The site on this DUF1987 family protein poses a problem of mixed chemistry: leucines, methionines and isoleucines lie among charged side chains, with loops offering polar backbone groups alongside. A binder has to cover the greasy surface without leaving charges or hydrogen-bonding groups unpartnered.

Target sequence: MSSETIHIEAQEDTPMVKHEIEGNSNVITIAGVSMPENTLDFYIPLLQQIDQVCSGAKKNKLIFHLEYMNSMSNKQVLKLISSTFKNDPELKVIWKFSNGDELIKMKGEEMRSILDGVDFSIEEAITL

The starting minibinder, with 64 residues and three helices: RMTSREYEEEMDFDEEEYLELLRIFRRVLLRRYGSSRAALYLTDEQWDELMDAAMEELVRRKEQ

All structures here are computed, and every change in binding is a prediction rather than a measurement. Mutations are always in the binder, and each trial is compared with the parent sequence, the best design up to that point.

## Trial 1: L22H/D48E

Leu22, in helix 2, nestles among target Asn74, Lys107, Glu110, Met111 and Ile114, while Asp48, in helix 3, pairs with target Lys75. Following L22H/D48E, the binder is predicted to bind far more weakly. No reliable pose emerges. Polar histidine probably suits this enclosed spot poorly, though the longer acid may share the blame.

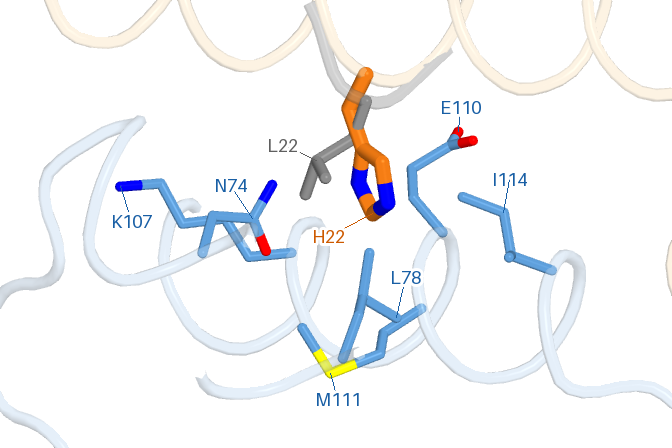
L22H, with the old side chain gray, the new one orange and target residues, including Met111 and Ile114, blue. These views use one predicted model apiece and draw its polar contacts as dashes; the text follows the consensus of the predictions, so the two can differ.

## Trial 2: E15D/L40Y

Glu15, in helix 2, touches target Tyr68 and Leu103 and pairs with Lys107. The binder's loop residue Leu40 rests against target Ser82, Phe85, Leu115 and Val118. Here E15D/L40Y lowers predicted binding. Asp15 loses the salt bridge, and Tyr40 trades a backbone hydrogen bond with target Ser82 for bonds to Leu115 and Asp116. The larger ring may displace the binder's loop.

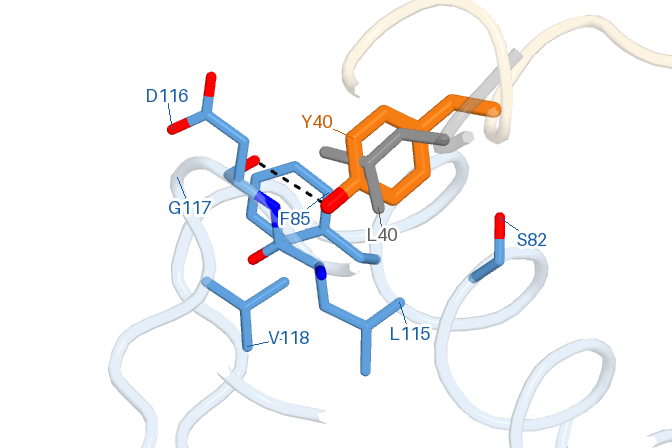
L40Y beside target Ser82, Phe85, Leu115 and Asp116.

## Trial 3: R37L/L40E

In the binder's loop, Arg37 touches target Asp116, and Leu40 covers the patch around target Phe85. Following R37L/L40E, the modelled complex shows greatly impaired binding. Leu37 makes no lasting contact, and Glu40 lies near target Asp116. Like-charge repulsion and an acid on a greasy surface are plausible causes.

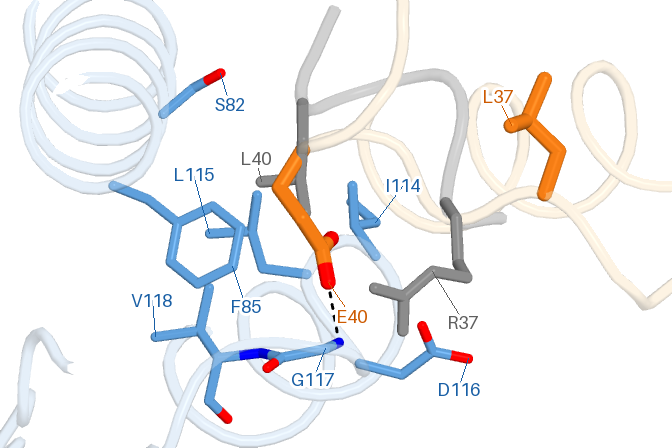
R37L/L40E near target Phe85, Leu115 and Asp116.

## Trial 4: R5A/Y18F

Arg5, in helix 1, grazes target Met72, while Tyr18, in helix 2, lies against target Asn70 and Ser71. Next to the parent sequence, the R5A/Y18F variant is predicted to bind far worse. Its placement is uncertain. Losing the tyrosine hydroxyl beside a polar loop may matter, but the two mutations cannot be separated.

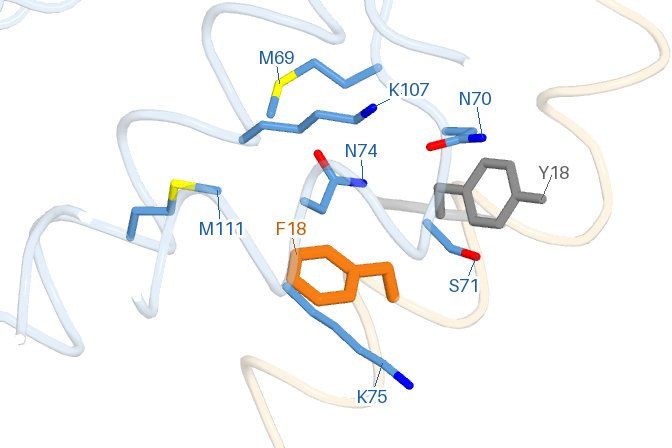
Y18F beside target Asn70, Ser71 and Asn74.

## Trial 5: E8I/R26V

Glu8, in helix 1, hydrogen-bonds to target Ser71, and Arg26, in helix 2, leans on target Ser113 and Ile114. The model suggests that E8I/R26V leaves affinity far lower than before. No dependable complex results. Isoleucine cannot replace the acid's hydrogen bonds, and valine probably lacks arginine's reach.

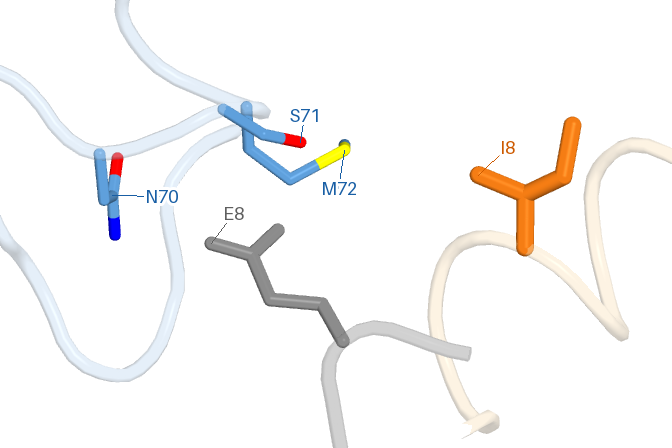
E8I, laid onto the earlier design's pose, near target Asn70, Ser71 and Met72.

## Trial 6: E8M/W47S

Glu8 engages both side chain and backbone of target Ser71, while Trp47, in helix 3, covers target Leu78 and Lys79. If E8M/W47S is made, the binder is expected to bind far worse. The pose is again unresolved. A second setback without Glu8 hints that its hydrogen bonds matter, although serine also removes much nonpolar surface.

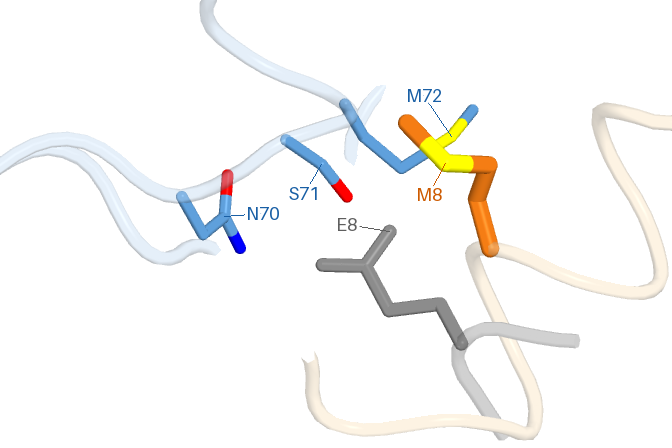
E8M beside target Asn70, Ser71 and Met72.

## Trial 7: Y18L/M51R

Tyr18 meets target Asn70 and Ser71, and Met51, in helix 3, touches target Lys75. Following Y18L/M51R, the binder is predicted to bind much more weakly. Both new residues keep those contacts, and Arg51 adds a hydrogen bond to target Ser71, but the binder's loop loses contacts with target Ile114 and Asp116. Placing arginine beside a lysine may also be costly.

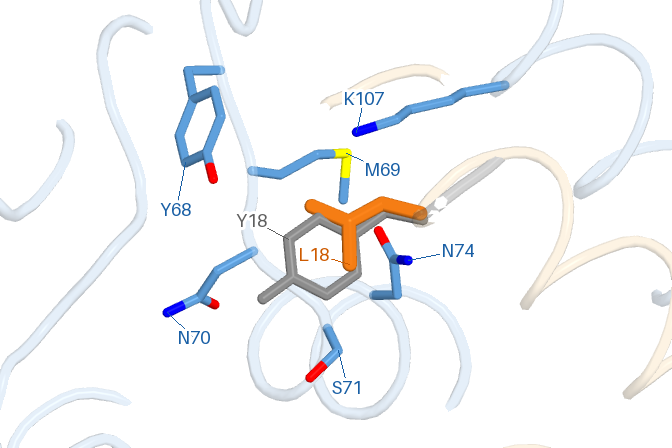
Y18L near target Tyr68, Asn70 and Ser71.

## Trial 8: A38S/W47I

Ala38, in the loop, has no steady partner, while Trp47 lies across target Leu78 and Lys79. Here A38S/W47I raises predicted binding, and both mutations enter the parent sequence. Ser38 hydrogen-bonds to the backbone of target Asp116, and Ile47 still touches target Lys79. Binder Ala39 gains a backbone bond to target Ile114 as some other loop contacts lapse. A better-seated loop is a likely reason, though isoleucine may contribute.

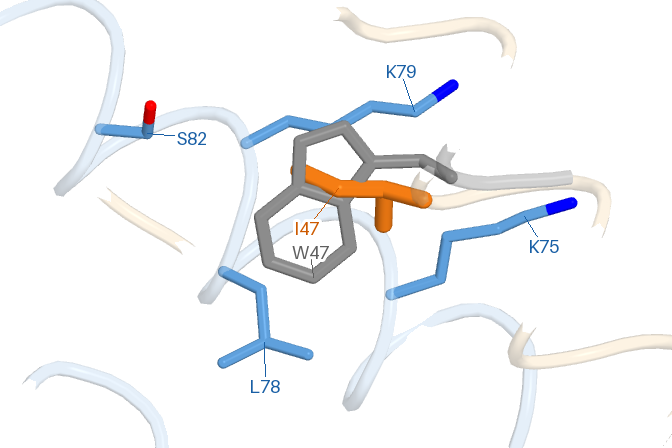
W47I beside target Leu78 and Lys79.

## Trial 9: E15D/Y18H

Glu15 now sits near target Asp101 while touching Tyr68 and Leu103, and Tyr18 contacts target Tyr68, Asn70 and Ser71. Following E15D/Y18H, the modelled complex shows essentially unchanged binding, so neither is kept. His18 hydrogen-bonds to target Tyr68 and Ser71, but binder Glu8 loses a bond to that serine, perhaps offsetting the gain.

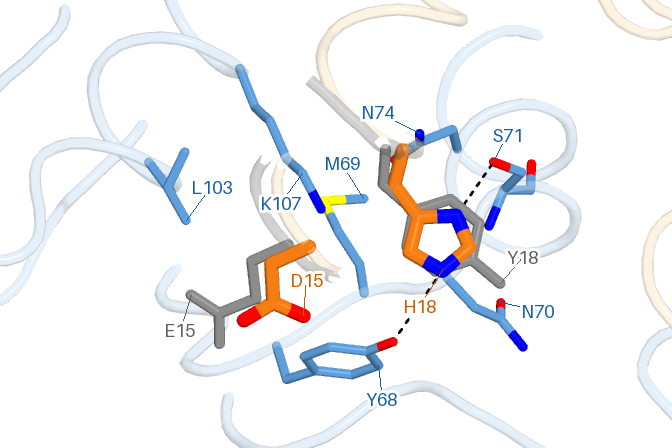
E15D/Y18H near target Tyr68, Ser71 and Leu103.

## Trial 10: R5E/E15D

Arg5 rests on target Met72, and Glu15 on target Tyr68 and Leu103. Next to the parent sequence, the R5E/E15D variant is predicted to bind about equally well and is set aside. Glu5 forms a salt bridge with target Lys75, and Asp15 with target Lys107. The contacts do not explain why this brings no gain.

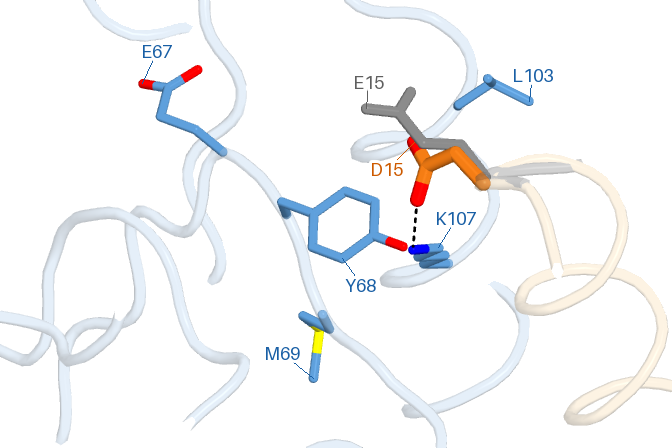
E15D beside target Tyr68, Leu103 and Lys107.

## Trial 11: R5E/Y18H

Arg5 touches target Met72, and Tyr18 the neighbouring target Tyr68, Asn70 and Ser71. The model suggests that R5E/Y18H leaves affinity higher than before, and this becomes the parent sequence. Glu5 pairs with target Lys75, His18 hydrogen-bonds to target Tyr68 and Ser71, and binder Ser4 now reaches target Met72 and Lys75. Neither mutation helps alongside E15D, so they may cooperate, or Asp15 may mask their benefit.

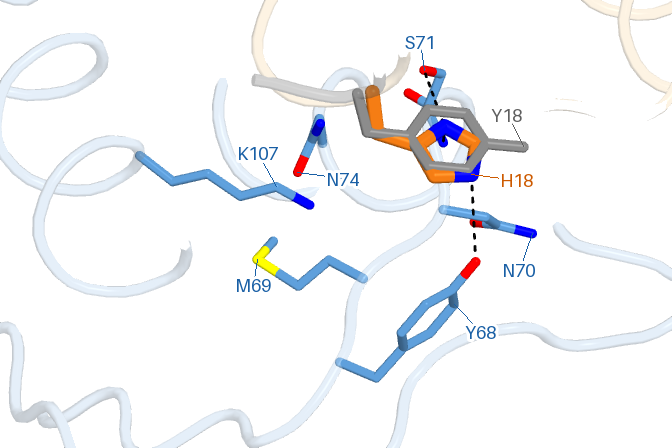
Y18H beside target Tyr68, Asn70 and Ser71.

## Trial 12: E15F/H18W

Glu15 contacts target Tyr68 and Leu103, while His18 bonds to target Tyr68 and Ser71. If E15F/H18W is made, the binder is expected to bind far worse. The new rings touch more of the target, but histidine's hydrogen bonds vanish and helix 1 loses contacts with target Met72. Bulk seems a poor substitute for polar pairing.

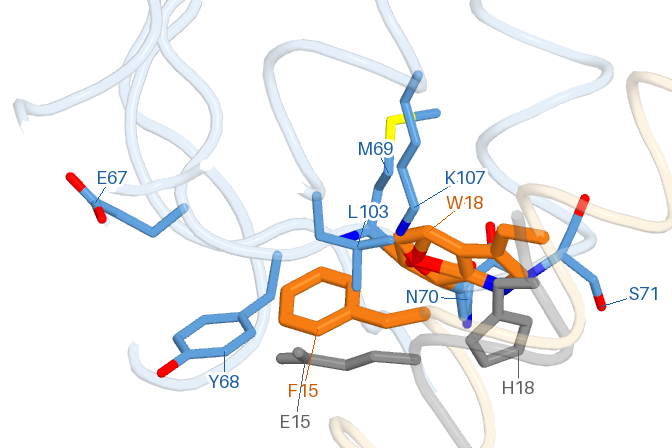
E15F/H18W near target Tyr68, Ser71, Leu103 and Lys107.

## Trial 13: E15D/L30R

Glu15 lies against target Tyr68 and Leu103, whereas Leu30, further along helix 2, has no stable contact. Following E15D/L30R, the binder is predicted to bind about as strongly as before, and the parent sequence stands. Asp15 keeps the same partners and Arg30 finds none, which probably explains the tolerance.

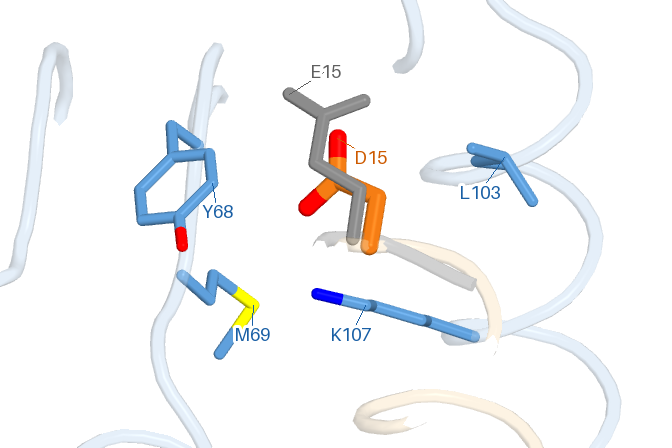
E15D near target Tyr68 and Leu103.

## Trial 14: S4Y/S38A

Ser4 touches target Met72 and hydrogen-bonds to Lys75, while Ser38 bonds to the backbone of target Ile114 and Asp116. Here S4Y/S38A sharply lowers predicted binding. Tyr4 bonds to the backbone of target Ser71 instead. Ala38 disengages, and its loop neighbours lose backbone bonds. This supports an anchoring role for Ser38 without isolating it.

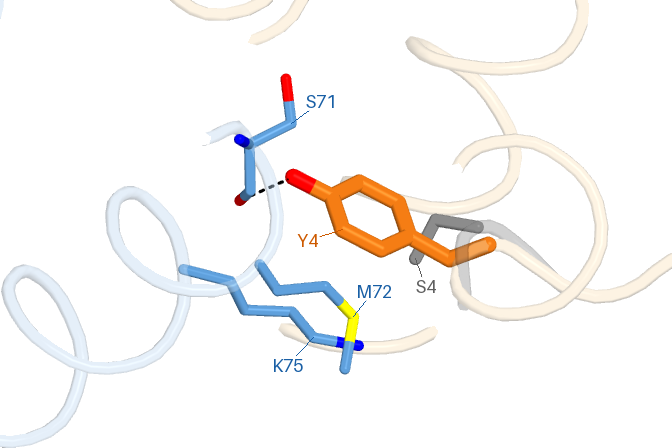
S4Y beside target Ser71, Met72 and Lys75.

## Trial 15: Y7W/S35P

Neither Tyr7, in helix 1, nor Ser35, in the loop, consistently touches the target. Following Y7W/S35P, the modelled complex shows roughly unchanged binding, and neither is retained. Both replacements also stay out of the interface, presumably the reason they matter little.

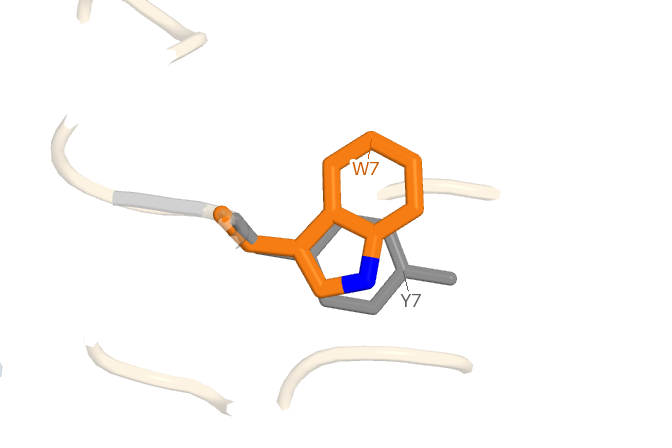
Y7W, with no target residue near enough to draw.

## Trial 16: S4R/Y41Q

Ser4 engages target Met72 and Lys75, and the loop's Tyr41 rests on target Phe85. Next to the parent sequence, the S4R/Y41Q variant is predicted to bind worse. Neither replacement holds a contact, and binder Glu5 loses its salt bridge. Arginine may unsettle the pairing with target Lys75, while glutamine gives up aromatic packing.

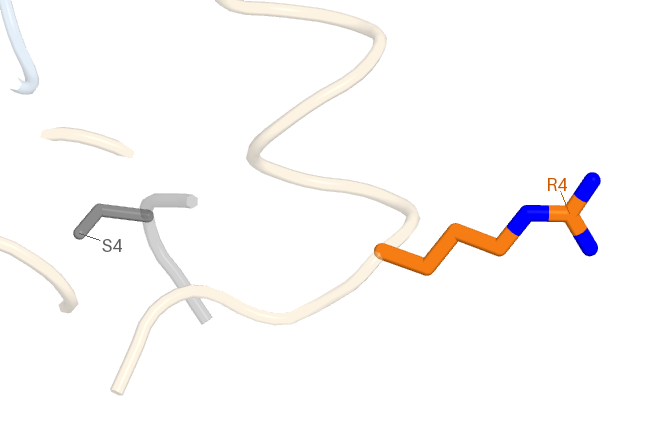
S4R, with the old binder laid onto the new pose and no target residue near enough to draw.

## The resulting design

The best design, from trial 11, carries R5E/Y18H/A38S/W47I and is predicted to bind far better than the starting one, in a confidently modelled complex.

Final sequence: RMTSEEYEEEMDFDEEEHLELLRIFRRVLLRRYGSSRSALYLTDEQIDELMDAAMEELVRRKEQ

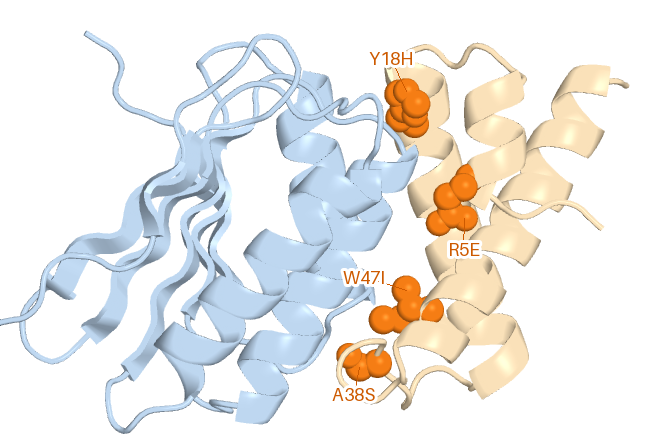
The whole final complex, with the target pale blue, the binder pale orange and the side chains that differ from the start as orange spheres.

The predictions favor a nonpolar core flanked by well-matched polar groups. Binder Leu19, Leu22 and Phe25 cover the target's helices, while Leu40 and Tyr41 meet target Phe85. On one flank, a small hydrogen-bonding residue at binder position 38 suits the backbone around target Asp116. On the other, binder Ser4, Glu8 and His18 engage the target's Tyr68–Lys75 stretch. Acids at binder positions 5 and 48 complement target Lys75, arginines at 23 and 26 pair with target Glu110, and isoleucine suffices at 47.

Because the mutations come in pairs, individual roles remain inferences. With that caution, the predictions disfavor polar replacements for the binder's Leu22 and Leu40, nonpolar side chains at 8 and 18, bulky ones at 4, and added positive charge near target Lys75.